Q: The target is the molybdopterin synthase sulfur carrier subunit from Gammaproteobacteria.

Target sequence: MLKILYFARLRDEVGCSKELLQWQDHFASVNDIKTLLNQRGEPWQQAFSDNILHAVNQHVVQSDHAITDGDEIAFFPPVTGG

Starting antibody Fv, numbered sequentially along each chain: VH: QVQLQESGPGLVKPSETLSLTCTVSGGSIDDEGVYWGWIRQPPGKGLEWIGSIFFRGITTYNPSLKSRVTISVDTSKNQFSLKMNSMTAADTAVYYCARGASDEYLDDDDGGSAGLEYWGQGTLVTVSS VL: QSALTQPPSVSGAPGQRVAISCTGSSAYIGDGNSVHWYQQLPRTAPKLLIYGNNKRPSGVPDRFSGSQSGTSASLVITGLQPEDEADYFCQSSVRDIAIEVFGTGTKVTVL

A: All structures and outcomes discussed here are computed predictions, not experimental measurements.

Q: The first trial makes two heavy-chain mutations, H:Gly100→Arg and H:Ala114→Leu. What happens?

A: The design ranks about the same, so the parent sequence, the best so far, is unchanged. In CDR-H3, the arginine reaches target Val79 where glycine had no stable contact, while the leucine loses alanine's faint contact with target Val79 and Thr80. The gain and loss may cancel.

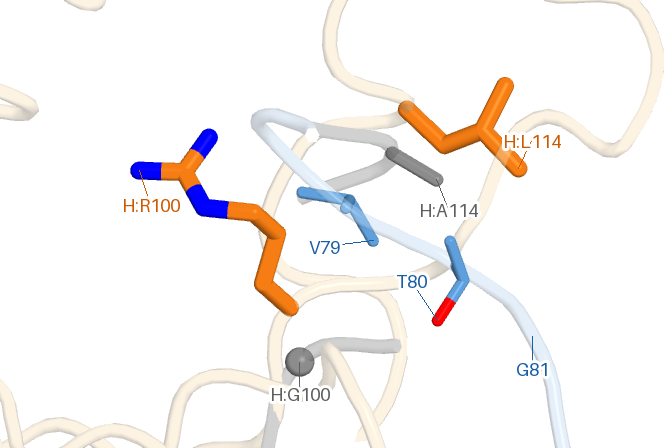
H:Gly100→Arg and H:Ala114→Leu near target Val79, Thr80 and Gly81, with old side chains gray, new ones orange and target residues blue. In every panel, a dashed line is a polar contact in that particular model; the discussion ignores those that don't recur across predictions.

Q: What about H:Phe55→Tyr with H:Asp103→Tyr?

A: Predicted affinity decreases. In the parent sequence, H:Phe55 of CDR-H2 rests against target Phe7, while H:Asp103 has no lasting contact. The variant cannot be placed reliably, so its contacts are unknown. A hydroxyl may suit that nonpolar patch poorly, but either mutation could be responsible.

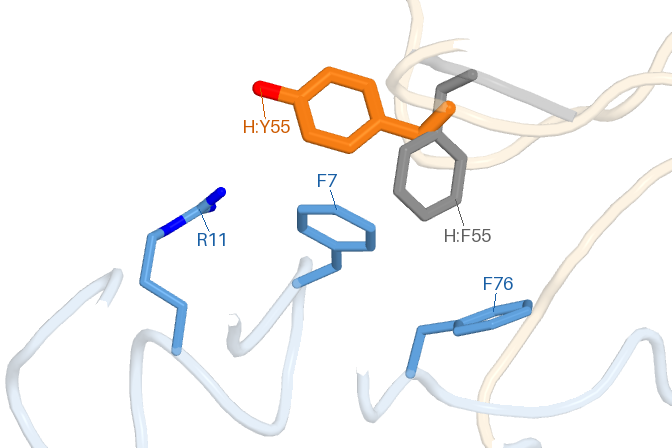
H:Phe55→Tyr beside target Phe7, Arg11 and Phe76.

Q: And H:Ala101→Trp with the light-chain mutation L:Ala98→Val?

A: This ranks worse. The original alanines only graze the target, H:Ala101 at Val79 and L:Ala98 at Leu53. Larger side chains may not fit, though the variant's placement is too uncertain to show this.

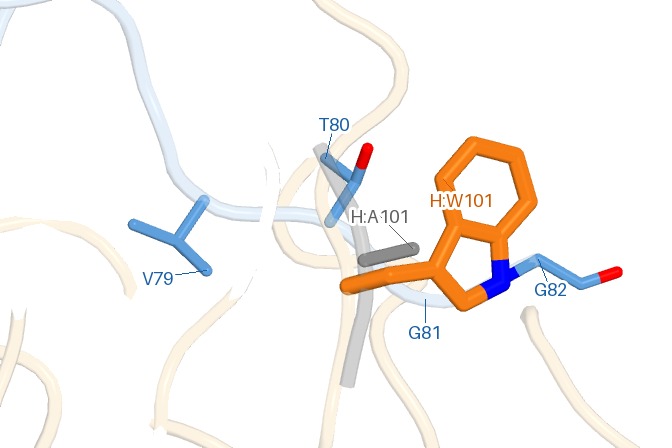
H:Ala101→Trp with target Val79, Thr80, Gly81 and Gly82.

Q: How do H:Ile58→Leu and L:Asp96→Thr fare?

A: They give a poorer predicted binder. H:Ile58 nestles among target Ala55, Gln58 and Phe76, while L:Asp96 skims target Leu53, His54, Val60 and Val61. No dependable pose emerges for the variant. Leucine's different branching might spoil the fit, or the aspartate might help shape CDR-L3.

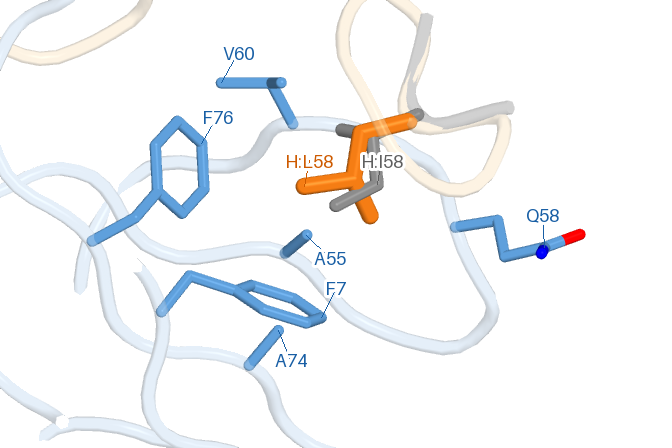
H:Ile58→Leu among target Phe7, Ala55, Gln58, Val60, Ala74 and Phe76.

Q: What comes of H:Ala101→Lys with L:Asp96→Pro?

A: The pair ranks worse. Both original residues touch the target only lightly, and the new binding geometry is uncertain. Lysine could bring a charge near the nonpolar target Val79, and proline could constrain CDR-L3 unfavorably.

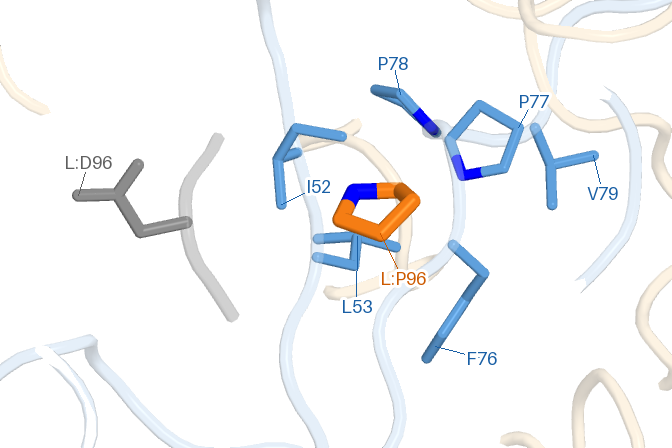
L:Asp96→Pro, with the variant laid onto the parent's pose, near target Ile52, Leu53, Phe76, Pro77, Pro78 and Val79.

Q: And H:Ala101→Thr with L:Asp96→Gly, at the same positions?

A: Predicted affinity decreases again, with no reliable pose. The original glancing contacts do not explain it. Threonine, proline and glycine all remove the carboxylate of L:Asp96, which might support its loop, but each comes with another mutation.

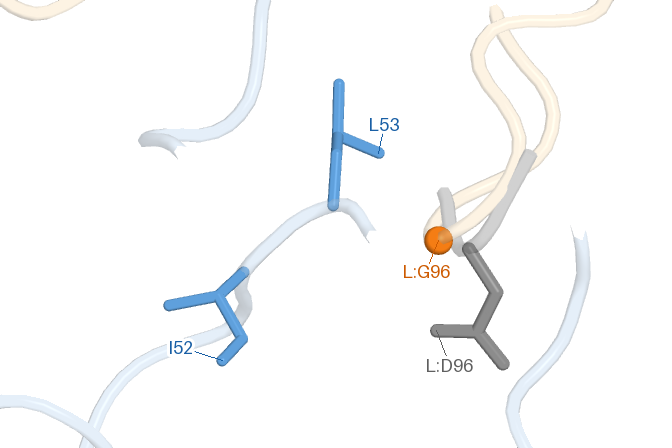
L:Asp96→Gly near target Ile52 and Leu53.

Q: What do H:Asp103→Glu and L:Arg95→Lys do?

A: The design ranks far better and becomes the parent sequence, carrying both mutations forward. Local contacts do not explain this: neither acid at H:103 steadily engages the target, and both bases at L:95 merely brush target Asn51 and Leu53.

Elsewhere, H:Phe54 gains contact with target Thr80, and H:Thr59 and L:Glu100 gain hydrogen bonds to the backbones of target Gln58 and Gly81, respectively. H:Arg56 lets go of target Phe7 and Gln58. These charge-preserving mutations may act indirectly, letting the loops settle differently.

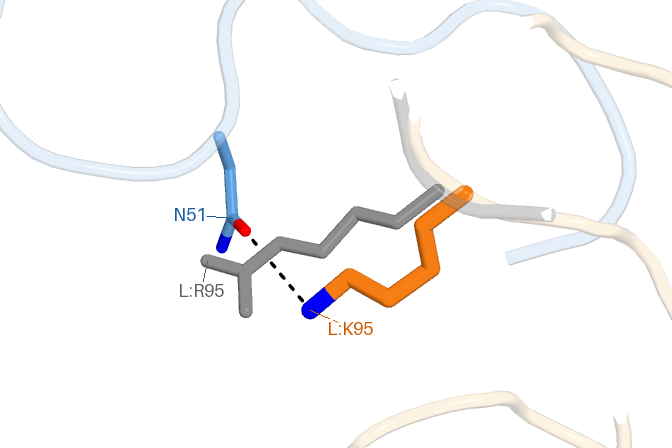
L:Arg95→Lys beside target Asn51.

Q: How does L:Ile97→His with L:Glu100→Asp compare with that parent sequence?

A: It is a far poorer predicted binder. Histidine keeps isoleucine's contact with target Gln62 and adds a hydrogen bond to it, but aspartate, a carbon shorter than glutamate, loses the bond to the target Gly81 backbone. H:Phe54 also leaves target Thr80, and H:Arg56 regains its earlier contacts. The new hydrogen bond apparently cannot offset this partial return to the starting arrangement.

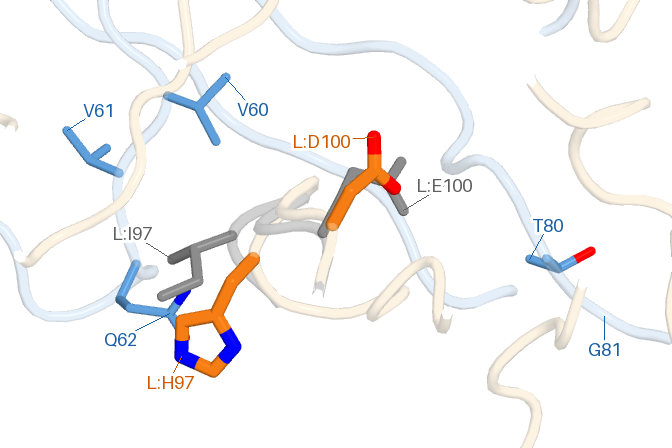
L:Ile97→His and L:Glu100→Asp with target Val60, Val61, Gln62, Thr80 and Gly81.

Q: What about H:Glu32→Tyr with H:Phe55→Tyr?

A: Predicted affinity decreases sharply. In CDR-H1, H:Glu32 lies against target Ala8 and forms a salt bridge with target Arg11, while H:Phe55 now meets target Phe7, Phe76 and Val79. The variant has no trustworthy pose, but neutral tyrosine cannot replace a salt bridge, and the hydroxyl at H:55 may add to the cost.

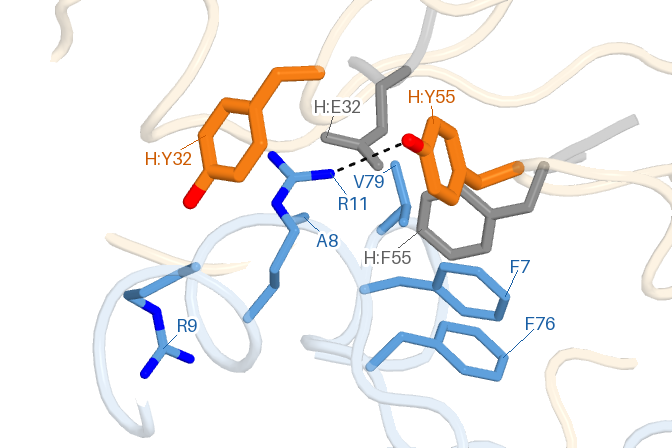
H:Glu32→Tyr and H:Phe55→Tyr near target Phe7, Ala8, Arg9, Arg11, Phe76 and Val79.

Q: And H:Thr60→Asp with L:Ala98→Asn?

A: That trial ranks far worse. In the parent sequence, H:Thr60 sits against target Val60 and L:Ala98 against target Thr80. The new contacts cannot be established, but burying more polar groups may cost them their interactions with water without supplying new partners.

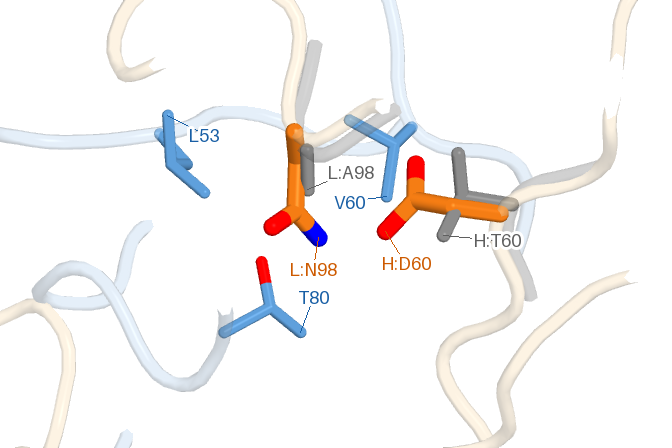
H:Thr60→Asp and L:Ala98→Asn, with the variant laid onto the parent's pose, near target Leu53, Val60 and Thr80.

Q: What follows from H:Ile58→Val and H:Ala101→Thr?

A: The result is a much poorer predicted binder. H:Ile58 fits among target Phe7, Ala55, Gln58 and Phe76, while H:Ala101 just reaches target Val79. Valine might underfill the first site, or threonine crowd the second, but the variant's pose is too doubtful to tell.

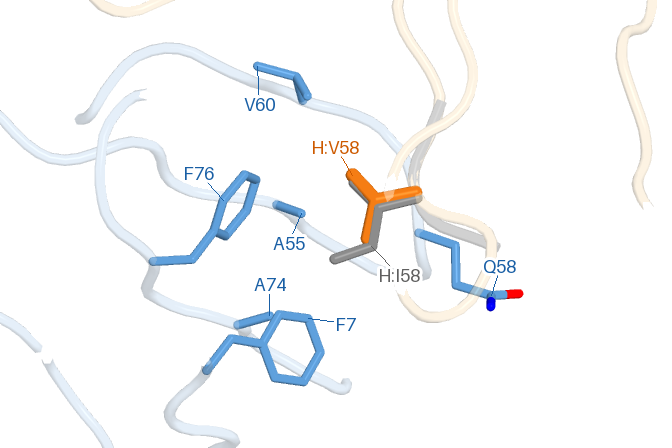
H:Ile58→Val among target Phe7, Ala55, Gln58, Val60, Ala74 and Phe76.

Q: How about H:Tyr35→His with H:Phe54→Met?

A: It ranks worse. Both positions stay against target Val79 and Thr80, and histidine adds a hydrogen bond to the backbone of that valine. Methionine, however, lacks phenylalanine's contacts with target Val60 and Phe76, suggesting that a broad ring spans this hydrophobic surface better than a flexible chain.

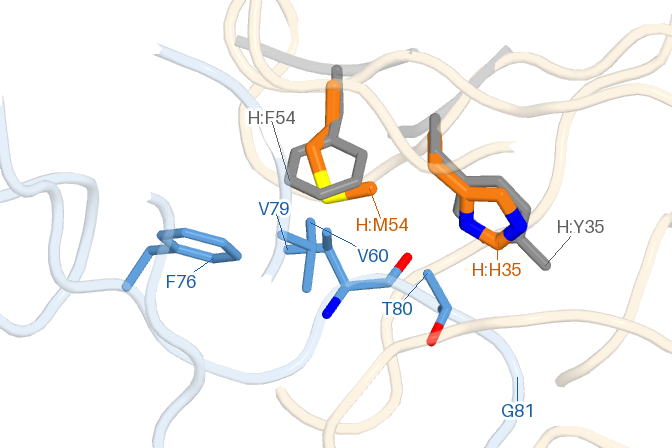
H:Tyr35→His and H:Phe54→Met with target Val60, Phe76, Val79, Thr80 and Gly81.

Q: What is the effect of H:Thr60→Leu and H:Tyr105→Leu?

A: Predicted affinity decreases greatly. H:Leu60 still meets target Val60, but H:Leu105 loses tyrosine's hold on target Ala8, Pro77 and Val79. H:Glu32 also slips from target Ala8, and L:Glu100 loses its bond to target Gly81. H:Arg56 returns to target Phe7 and Gln58, and L:Ala98 gains target Leu53. Losing the ring plausibly shifts the interface, though neither mutation is tested alone.

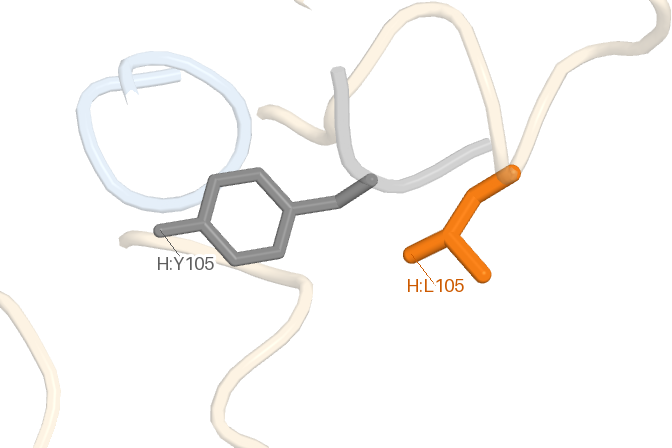
H:Tyr105→Leu, with the old binder laid onto the new pose and no target residue close enough to draw.

Q: And H:Glu32→Asp with H:Tyr35→Phe?

A: This ranks far worse. Aspartate keeps the salt bridge to target Arg11 but loses contact with target Ala8, while phenylalanine preserves contact with target Val79 and Thr80. Glutamate's reach or tyrosine's hydroxyl may matter, but the contacts hardly explain so large a drop.

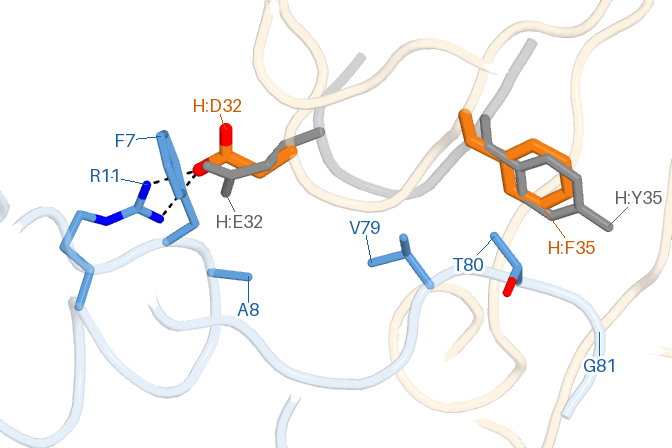
H:Glu32→Asp and H:Tyr35→Phe near target Phe7, Ala8, Arg11, Val79, Thr80 and Gly81.

Q: What happens with H:Glu32→Ser and H:Glu104→Trp?

A: They make a far poorer predicted binder. In the parent sequence, H:Glu32 pairs with target Arg11, while H:Glu104 pairs with target Arg9 and leans on target Pro77. The variant's placement is unresolved, but neither replacement can form a salt bridge, and tryptophan may also be too bulky.

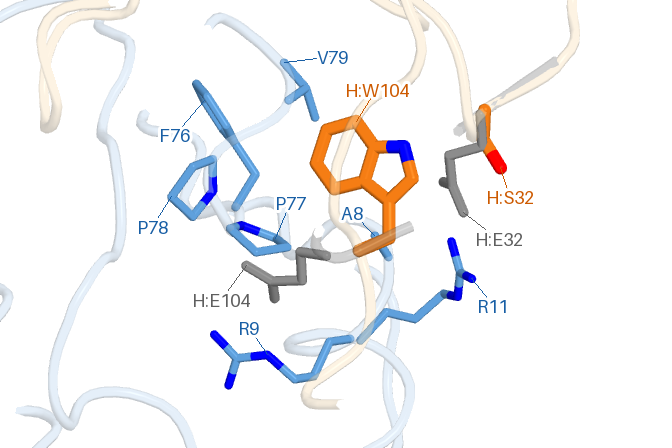
H:Glu32→Ser and H:Glu104→Trp, with the variant laid onto the parent's pose, near target Ala8, Arg9, Arg11 and Phe76 through Val79.

Q: How does H:Ile58→Val do alongside H:Tyr105→Val?

A: Predicted affinity decreases steeply. Both mutations shrink side chains that lie against the target, H:Ile58 around Phe7 and Phe76, and H:Tyr105 across Ala8, Pro77 and Val79. Reduced hydrophobic contact is a reasonable guess, with no reliable pose to confirm it.

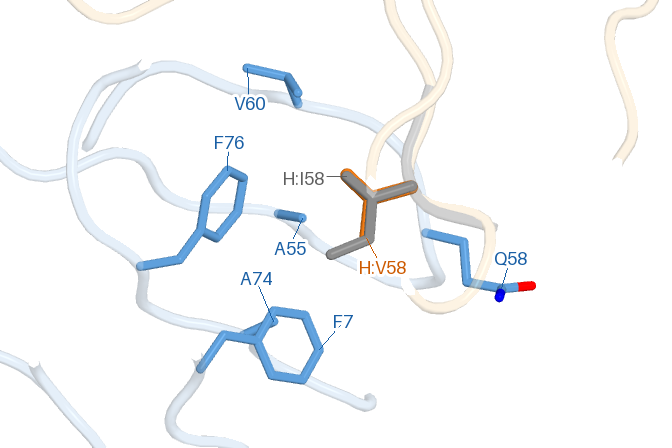
H:Ile58→Val with target Phe7, Ala55, Gln58, Val60, Ala74 and Phe76.

Q: What about H:Gly57→Lys with H:Glu104→Asp?

A: Predicted affinity increases, and both mutations join the parent sequence. Where glycine only grazed target Gln58, lysine lies along target Phe7 and Gln58 and forms a salt bridge with target Glu72. H:Asp104 gives up the bridge to target Arg9 and the contact with target Pro77, merely brushing target Pro78. Lysine's nonpolar stem and charged tip probably outweigh that loss, though its contribution is not isolated.

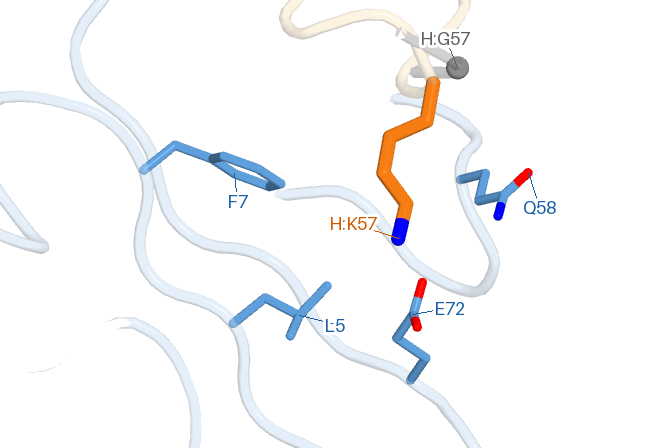
H:Gly57→Lys beside target Leu5, Phe7, Gln58 and Glu72.

Q: And H:Phe55→Ile with H:Gly115→His?

A: The variant ranks far worse. Isoleucine keeps contact with target Phe7 but loses phenylalanine's reach to target Ala8 and Phe76. Neither residue at H:115 steadily touches the target. The missing ring is the visible explanation, although histidine could also disturb CDR-H3.

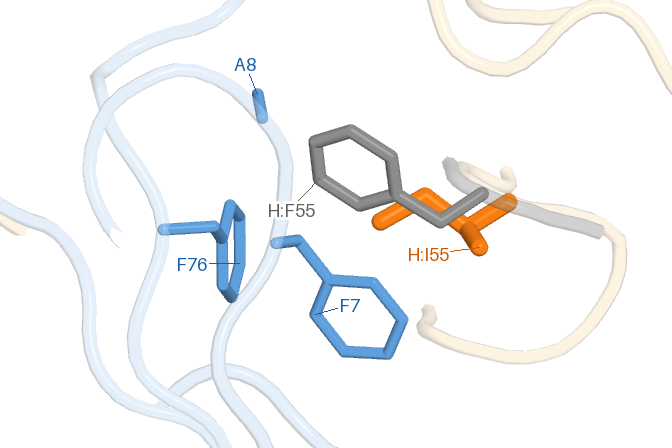
H:Phe55→Ile near target Phe7, Ala8 and Phe76.

Q: Which design ranks best overall?

A: The one carrying H:Gly57→Lys, H:Asp103→Glu, H:Glu104→Asp and L:Arg95→Lys. It ranks far better than the start, and its interface is predicted with moderate confidence.

Final sequence: VH: QVQLQESGPGLVKPSETLSLTCTVSGGSIDDEGVYWGWIRQPPGKGLEWIGSIFFRKITTYNPSLKSRVTISVDTSKNQFSLKMNSMTAADTAVYYCARGASEDYLDDDDGGSAGLEYWGQGTLVTVSS VL: QSALTQPPSVSGAPGQRVAISCTGSSAYIGDGNSVHWYQQLPRTAPKLLIYGNNKRPSGVPDRFSGSQSGTSASLVITGLQPEDEADYFCQSSVKDIAIEVFGTGTKVTVL

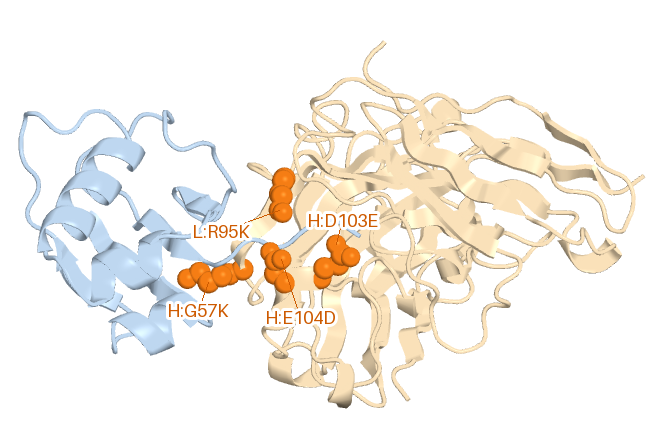
The whole final complex, with the target pale blue, the binder pale orange and side chains that differ from the start as orange spheres.

Q: What does this target want from a binder?

A: The predictions favor a hydrophobic CDR-H2, with H:Phe54, H:Phe55 and H:Ile58 covering the surface around target Phe7, Phe76 and Val79. Beside them, H:Thr59 pairs its backbone with target Gln58 and Val60, and H:Thr60 rests on that valine. Long charged side chains suit the edges: H:Glu32 for target Arg11 and H:Lys57 for target Glu72.

H:Tyr35, H:Ser102 and H:Tyr105 hold the target's tail from Pro77 to Thr80, while L:Ser93 hydrogen-bonds to the target Gly81 backbone and L:Ile97 meets target Gln62. H:Glu103 and L:Lys95 are favored together despite little direct contact.

The predictions discourage shrinking or reshaping the central hydrophobic residues, shortening or neutralizing H:Glu32, and enlarging H:Ala101 or L:Ala98. An added hydrogen bond does not ensure a better rank, and conservative mutations can have large effects in either direction. Because all mutations come in pairs, each single-position preference remains an inference.